# A minibinder against a ferritin/DPS domain protein

The target is a ferritin/DPS domain-containing protein. Its site is mostly helical, with a patch of methionine and aromatic side chains beside a broad acidic surface.

Target sequence: MSDNVKEILNQVVATQGLLYTKLHQYHWYVKGPQFFSLHEEYEDLYKKTAEDFDEVAERLLIIGGHPYATLKEFIDNSIIEENTANTKLGEEETVRASVKDLKAYTDLLDKAVKLTDEEGDDVSNDLLIAVKTDVDEAIWMLQAFLGNEATDQVN

Starting binder, 65 residues: DLWDRLMRAFRHYRRLKRPYRRARRRGADATAAGRRRLRRDKRRVKRAFRRFRRILAAYQRARRQ

This is the structural model for those sequences.
Amino acid sequence: MSDNVKEILNQVVATQGLLYTKLHQYHWYVKGPQFFSLHEEYEDLYKKTAEDFDEVAERLLIIGGHPYATLKEFIDNSIIEENTANTKLGEEETVRASVKDLKAYTDLLDKAVKLTDEEGDDVSNDLLIAVKTDVDEAIWMLQAFLGNEATDQVN
Amino acid sequence: DLWDRLMRAFRHYRRLKRPYRRARRRGADATAAGRRRLRRDKRRVKRAFRRFRRILAAYQRARRQ
Repeated sequence: MSDNVKEILNQVVATQGLLYTKLHQYHWYVKGPQFFSLHEEYEDLYKKTAEDFDEVAERLLIIGGHPYATLKEFIDNSIIEENTANTKLGEEETVRASVKDLKAYTDLLDKAVKLTDEEGDDVSNDLLIAVKTDVDEAIWMLQAFLGNEATDQVN
Repeated sequence: DLWDRLMRAFRHYRRLKRPYRRARRRGADATAAGRRRLRRDKRRVKRAFRRFRRILAAYQRARRQ
């Protein structure tokens, strides 16, 4: 298995590790008229992220890689960034912030799907497609909340 | 409220779709009984998806007004 597949899977792991914490920020601090449904959706999302995180990290071990496993490694190698202001956002702003991160995440997953296909790593490719499918559906629903199409940009 | 109805329909669709997708990936269509279960589950997923899409369209119209 090439080092490129291991590297991109580990970038996915780091991104999932940080995203897990960011989704908890929204889950804990969301407030507004849609509190109950957004509170539950952020919980569903971080639980799904944790399940996917474990699967990608274990796949990385199986192919001879070494998953990132510390908070510093997640921060340093993630394609999304921490934001301490996330505890101060109104509910619509938390949705925009989530969409921004999830779009970066699905773009990384798209690159990983293409790379694993090129490398003939069918098992990693299949896993990443399933993860990306679920992320893309989450983006679609959160964009609907904003009155947007799934592919619209957010600020 | 309409957003809450949308999210409930979406979650219902997800609850049906994910086990169906898993069963397909695991080769449940290898037996006649498995193929029958997959056809039934596919119909349930399609029905849930159509309901979800109708509520989504309603939500999108309400947002534009």

All structures and binding changes here come from computational prediction, with no laboratory measurement. Each round mutates the best design so far, called the parent sequence.

## 1. Arg11→Asn/Tyr59→Val

The predicted effect of Arg11→Asn/Tyr59→Val on binding is detrimental. In the parent, binder Arg11 on helix 1 forms salt bridges with target Glu40, Glu41 and Asp44, while Tyr59 on helix 2 rests against target Ala144 and Phe145. The mutant cannot be placed reliably, perhaps because it gives up both charge pairing and aromatic packing. The parent stays.

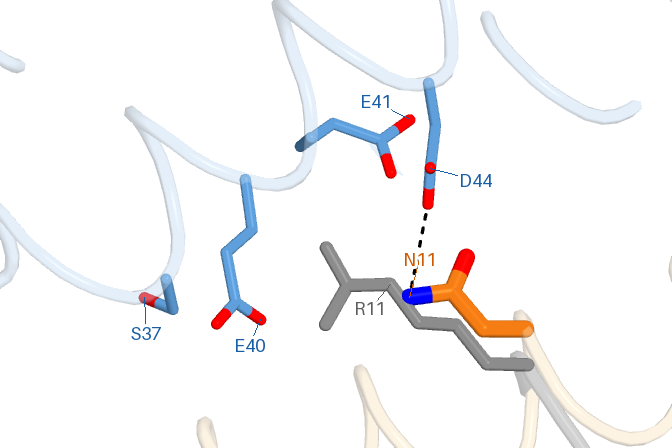
Arg11→Asn, with the old side chain gray, the new one orange, and target Ser37, Glu40, Glu41 and Asp44 blue. Dashes in these pictures mark polar contacts in a single prediction; only those that persist from model to model count as bonds in the text.

## 2. Trp3→Val/Phe10→Val/Phe52→Trp

Under Trp3→Val/Phe10→Val/Phe52→Trp, the interface is expected to weaken. The original binder rings together cover target Trp140, Met141 and Phe145. Valines may fall short of this patch, and tryptophan may crowd it, but no dependable complex emerges to show either. The mutations are dropped.

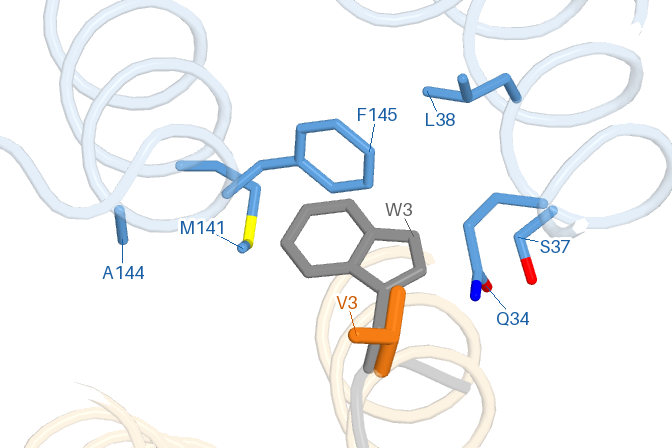
Trp3→Val beside target Gln34, Ser37, Met141 and Phe145.

## 3. Arg18→Tyr

As a result of Arg18→Tyr, predicted affinity increases. On binder helix 1, arginine pairs with target Asp134 but also lies against the positive Lys48. Tyrosine packs against both, plausibly relieving repulsion while keeping the surface covered. It is carried forward, although binder Arg11 loses its bridge to target Glu41 and some hydrogen bonds lapse.

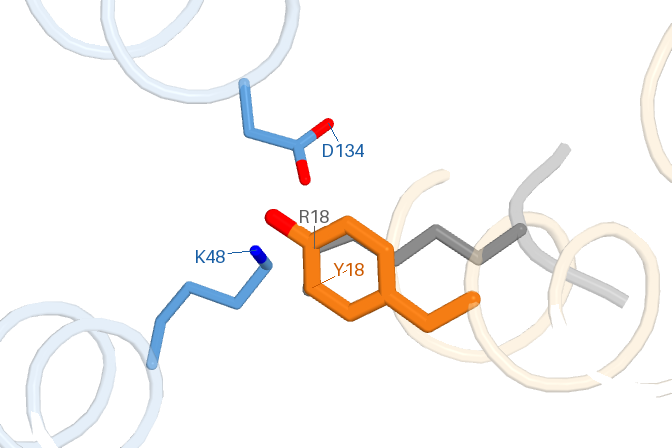
Arg18→Tyr with target Lys48 and Asp134.

## 4. Trp3→Ile/Leu6→Val

Trp3→Ile/Leu6→Val has a detrimental effect on modelled binding. Early in binder helix 1, isoleucine still meets target Gln34 and Phe145 but loses tryptophan's hydrogen bond to Ser37. Neither new side chain retains the old contact with target Met141, which suggests that both lack reach. The parent is kept.

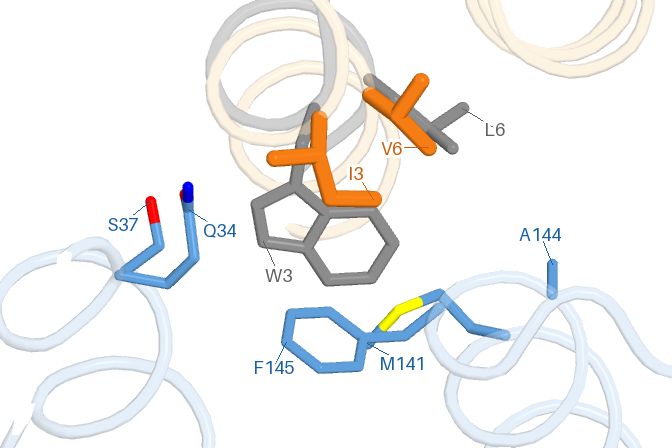
Trp3→Ile/Leu6→Val near target Gln34, Ser37, Met141 and Phe145.

## 5. Asp4→Ala

Under Asp4→Ala, the computed interface becomes neither stronger nor weaker. Binder Asp4 only grazes target Gln34 and Ser37, and alanine makes no lasting contact. The carboxylate seems dispensable, but the parent sequence stands.

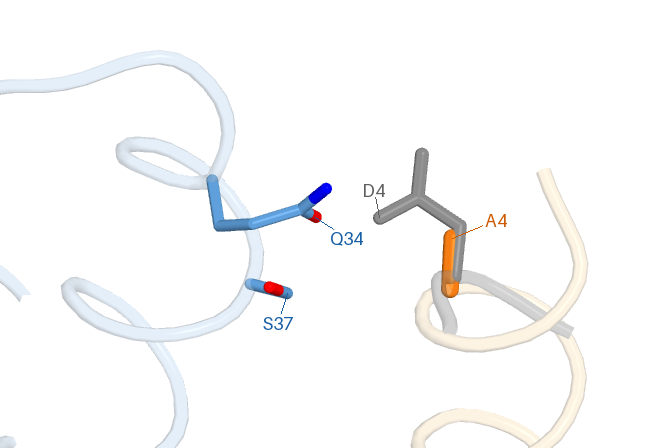
Asp4→Ala beside target Gln34 and Ser37.

## 6. Trp3→Ser/Phe10→Trp

With Trp3→Ser/Phe10→Trp, predicted affinity decreases sharply. Binder Ser3 hydrogen-bonds to target Gln34 but gives up the ring's packing against Met141 and Phe145. Binder Trp10 keeps phenylalanine's contacts, reaches target Ala138 and hydrogen-bonds to Glu41. These additions may fail to repay the lost packing, or the larger ring may itself be costly. Neither mutation is kept.

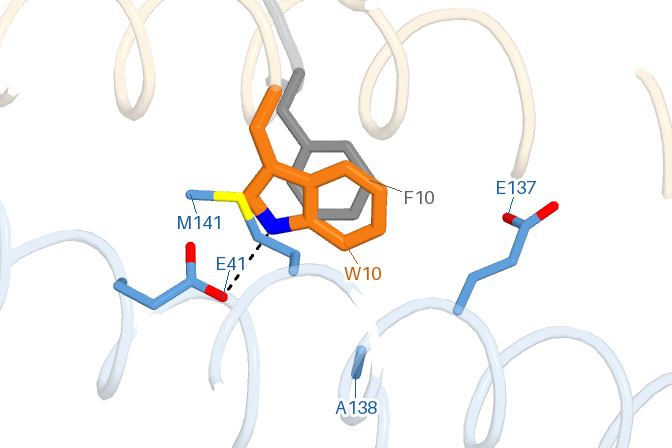
Phe10→Trp among target Glu41, Glu137, Ala138 and Met141.

## 7. Asp1→Asn

The effect of Asp1→Asn on predicted binding is neutral. Either residue, at the binder's N-terminus, merely brushes target Gln34, so its charge appears to matter little. The parent is unchanged.

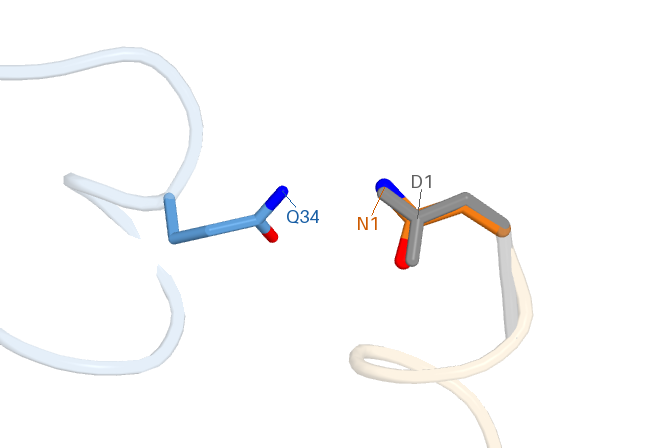
Asp1→Asn with target Gln34.

## 8. Trp3→Phe/Asp4→Ala/Arg11→Lys

Under Trp3→Phe/Asp4→Ala/Arg11→Lys, the modelled interface becomes stronger. Binder Phe3 keeps target Gln34 and Phe145, exchanging the Ser37 hydrogen bond and Met141 contact for packing against Ser37 and Leu38. Binder Lys11 preserves the bridges to target Glu40 and Asp44, while binder Ala4 stays peripheral and Leu56 now reaches target Met141. The smaller ring may fit better, though its contribution is not isolated. All three mutations enter the parent sequence.

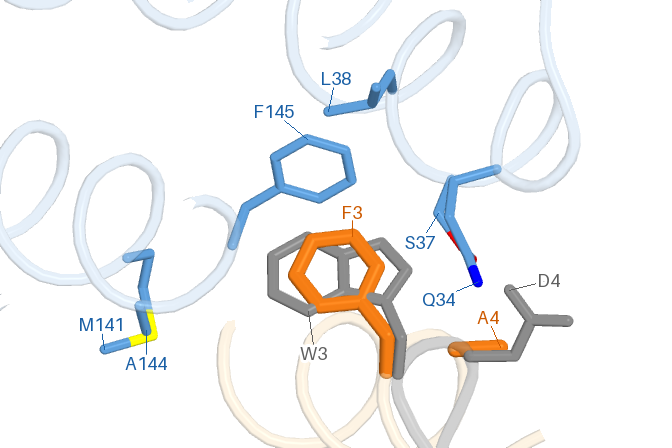
Trp3→Phe/Asp4→Ala near target Gln34, Ser37, Leu38 and Phe145.

## 9. Phe3→Val/Arg14→Phe/Lys17→Arg

As a result of Phe3→Val/Arg14→Phe/Lys17→Arg, computed affinity falls steeply. In the parent, binder Arg14 pairs with target Glu41 and Asp44, and binder Lys17 with target Asp134 and Glu137. The mutant has no reliable binding mode and is discarded. Since position 17 stays positive, the likelier causes are the lost charge at 14 and the lost ring at 3.

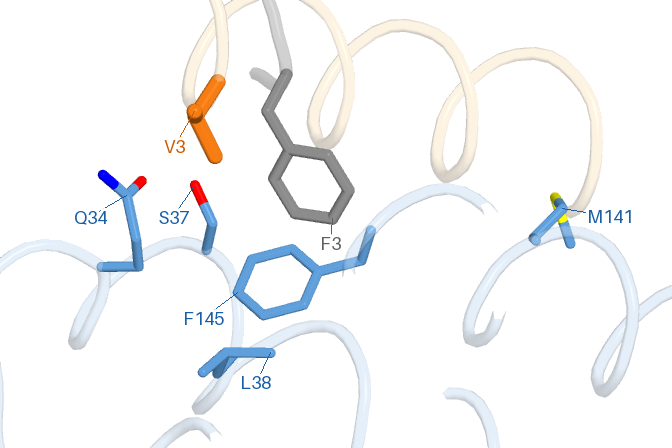
Phe3→Val beside target Gln34, Ser37, Leu38 and Phe145.

## 10. Asp29→Gly

Asp29→Gly is predicted to have a neutral effect on binding. This binder loop position makes no persistent target contact before or after, which probably explains the indifference. Aspartate is retained.

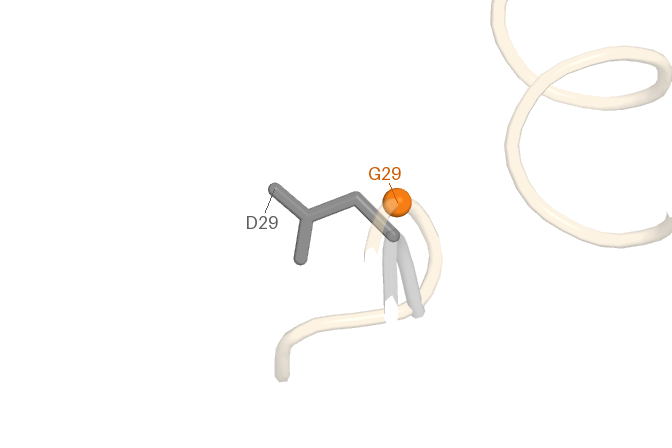
Asp29→Gly, with no target residue near enough to draw.

## 11. Phe10→Val/Arg14→Asp

Under Phe10→Val/Arg14→Asp, the interface is expected to become much weaker. Valine removes the binder ring lying on target Glu137 and Met141, and aspartate puts a negative charge where arginine pairs with target Glu41 and Asp44. Lost packing and repulsion are both plausible, although the mutant's placement is uncertain. The parent stays.

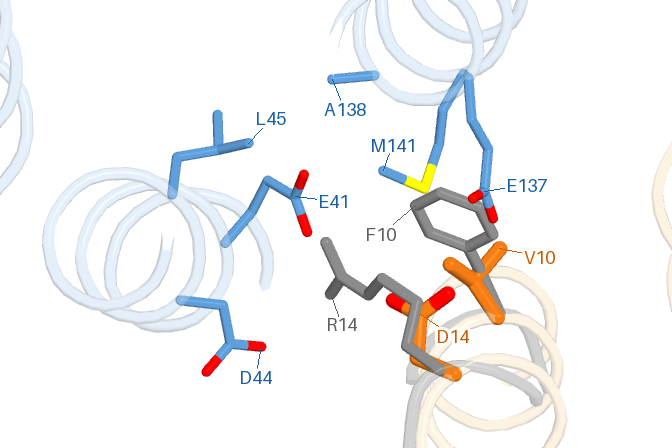
Phe10→Val/Arg14→Asp with target Glu41, Asp44, Glu137 and Met141.

## 12. Phe3→Trp/Ala30→Ser/Gln60→Arg

Following Phe3→Trp/Ala30→Ser/Gln60→Arg, predicted affinity decreases. Binder Trp3 regains its hydrogen bond to target Ser37 and its Met141 contact but leaves Leu38. Binder loop position 30 stays out of contact, while Arg60 on helix 2 adds a bridge to target Glu149. The result is consistent with phenylalanine suiting position 3 better than tryptophan, and shows that a new salt bridge guarantees no gain. The set is dropped.

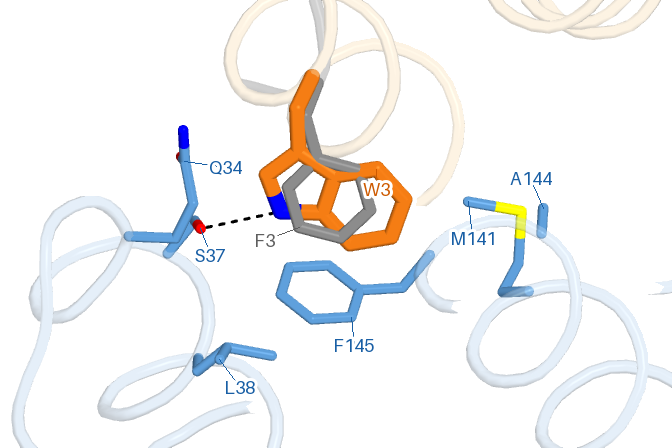
Phe3→Trp among target Ser37, Leu38, Met141 and Phe145.

## 13. Asp1→Asn/Phe3→Tyr

The computed effect of Asp1→Asn/Phe3→Tyr on binding is favorable. Binder Tyr3 loses target Leu38 but keeps Gln34, Ser37 and Phe145, and gains a hydrogen bond to the Met141 backbone. Binder position 1 hydrogen-bonds to target Gln34 before and after. Because Asp1→Asn alone is neutral in an earlier parent, the tyrosine hydroxyl is the likelier contributor. Both mutations are carried forward.

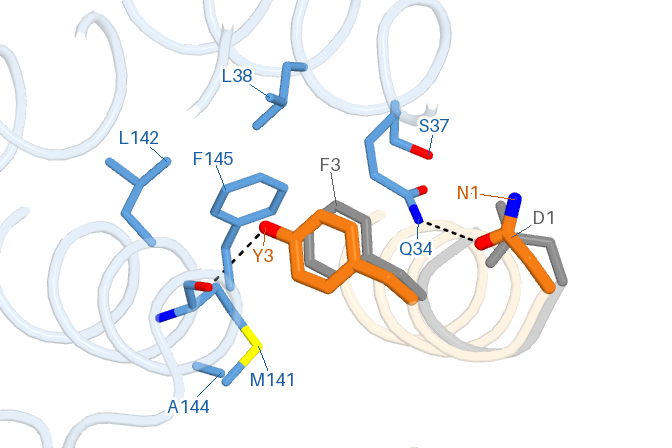
Asp1→Asn/Phe3→Tyr near target Gln34, Ser37, Met141 and Phe145.

## 14. Tyr3→Leu/Leu6→Tyr/Arg63→Tyr

Under Tyr3→Leu/Leu6→Tyr/Arg63→Tyr, the predicted interface weakens. Binder Leu3 loses target Ser37 and the bond to the Met141 backbone. Binder Tyr6 bonds to that backbone instead, and to that of target Phe145, while Tyr63 on helix 2 loses arginine's Phe145 bond but keeps the one to target Leu146. Elsewhere, binder Lys11 parts from target Glu40. These mixed changes offer no clear explanation, and the parent stands.

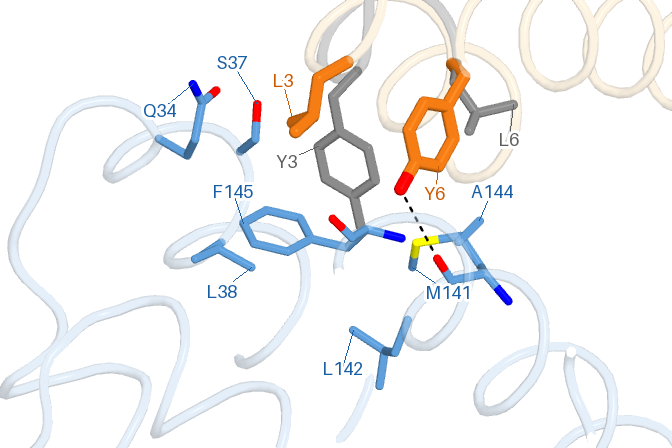
Tyr3→Leu/Leu6→Tyr with target Gln34, Met141, Ala144 and Phe145.

## 15. Leu6→Asp/Phe10→Val

As a result of Leu6→Asp/Phe10→Val, modelled affinity decreases greatly. Binder Leu6 and Phe10 both lie against target Met141 in the parent. A carboxylate is a poor partner for methionine, and valine covers less than a ring, which may be why no credible complex is found. Both are rejected.

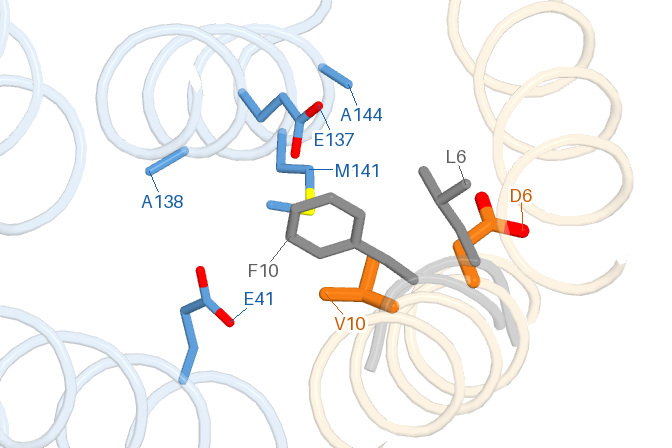
Leu6→Asp/Phe10→Val beside target Glu137, Met141 and Ala144.

## 16. Phe52→Val

Phe52→Val has a favorable effect on predicted binding. On binder helix 2, phenylalanine touches target Trp140 and Met141, whereas valine touches only Met141. Binder Phe49 now meets Trp140 as Arg53 leaves it, and binder Tyr59 gains a hydrogen bond to the target's Phe145 backbone. The smaller side chain may let the helix settle more comfortably. Valine joins the parent sequence.

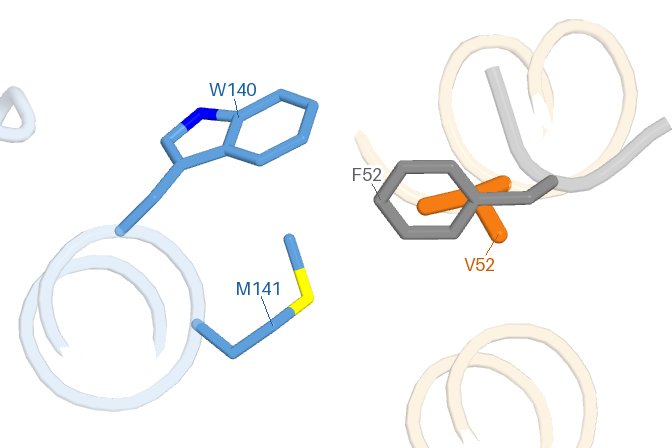
Phe52→Val with target Trp140 and Met141.

## 17. Tyr13→Lys/Val52→Tyr

Under Tyr13→Lys/Val52→Tyr, the computed interface becomes far weaker. Binder Tyr13 both packs against and hydrogen-bonds to target Glu137, a fit lysine may not reproduce despite its complementary charge. Tyrosine at 52 also restores bulk near target Met141. With no trustworthy placement of the mutant, either cause remains conjecture. The parent is kept.

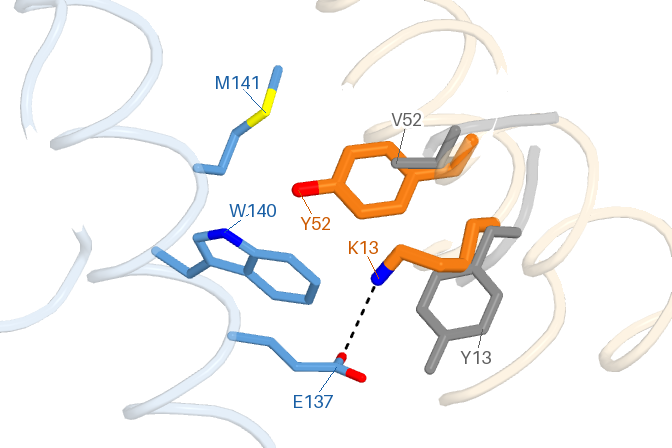
Tyr13→Lys/Val52→Tyr near target Glu137, Trp140 and Met141.

## 18. Tyr3→Met/Leu6→Val/Arg21→Leu

With Tyr3→Met/Leu6→Val/Arg21→Leu, expected affinity drops sharply. Of tyrosine's target partners, binder Met3 keeps only Phe145. Binder Val6 loses target Met141, and binder Leu21 loses arginine's contacts, including its bridge to target Asp134. The bridge from binder Arg25 to target Asp126 also goes. Helix 1 seems to loosen at both ends, and the mutations are discarded.

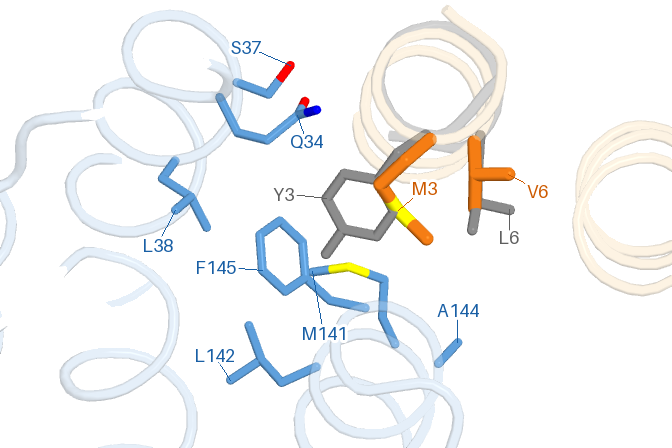
Tyr3→Met/Leu6→Val among target Gln34, Ser37, Met141 and Phe145.

## 19. Phe10→Leu/Arg21→Leu/Arg25→Met

The predicted effect of Phe10→Leu/Arg21→Leu/Arg25→Met on binding is strongly detrimental. The binder loses a ring over target Glu137 and Met141, along with the arginines that pair with target Asp134 and Asp126. No convincing binding mode remains, plausibly because nonpolar side chains cannot replace those salt bridges or leucine fits less well than the ring. The parent stays.

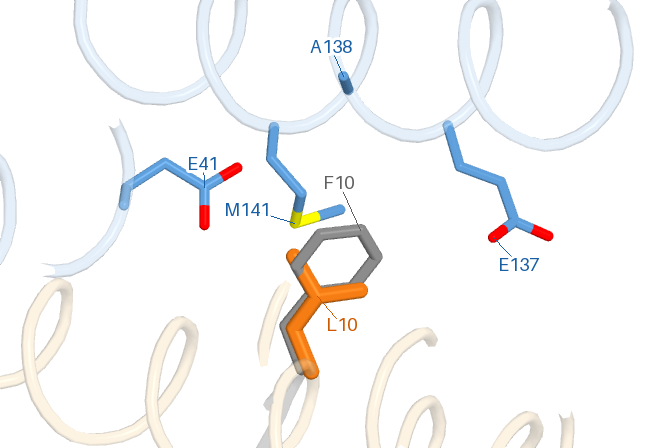
Phe10→Leu beside target Glu41, Glu137, Ala138 and Met141.

## What this target wants from a binder

The best design comes from round 16 and is predicted to bind far better than the start, with a confidently modelled interface. It carries Asp1→Asn/Trp3→Tyr/Asp4→Ala/Arg11→Lys/Arg18→Tyr/Phe52→Val.

Final sequence: NLYARLMRAFKHYRRLKYPYRRARRRGADATAAGRRRLRRDKRRVKRAFRRVRRILAAYQRARRQ

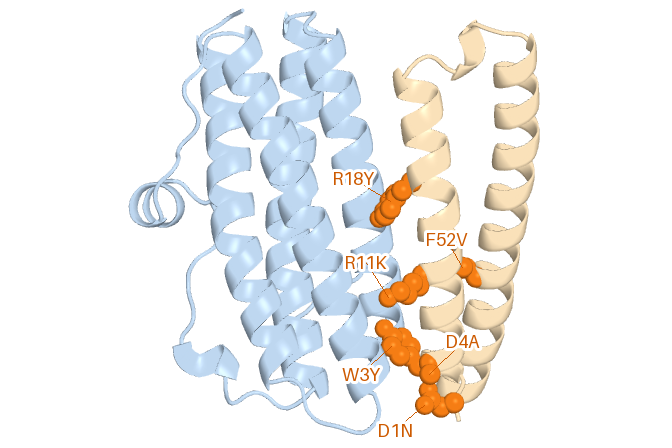
The final complex, with the target pale blue, the binder pale orange and side chains that differ from the start as orange spheres.

The predictions favor well-fitted hydrophobic cover for target Trp140, Met141 and Phe145. On binder helix 1, this means leucine at 6, phenylalanine at 10 and an aromatic ring at 3, preferably a tyrosine that reaches the target backbone. On helix 2, a compact valine at 52 is preferred to phenylalanine, with Phe49, Leu56 and Tyr59 completing the cover.

Along the acidic surface, they favor positive binder side chains: Lys11 and Arg14 for target Glu40, Glu41 and Asp44, and Lys17, Arg21 and Arg25 for target Glu137, Asp134 and Asp126. Tyrosine suits binder position 13, against target Glu137, and position 18, where target Lys48 and Asp134 present opposite charges.

The predictions disfavor designs that remove the rings at binder positions 3, 10 or 13, shorten or charge position 6, put a large ring at 52, or strip positive charges facing the acids. Most of these warnings rest on combined mutations, so individual contributions remain uncertain. The single mutations tried at binder positions 1, 4 and 29 make little predicted difference.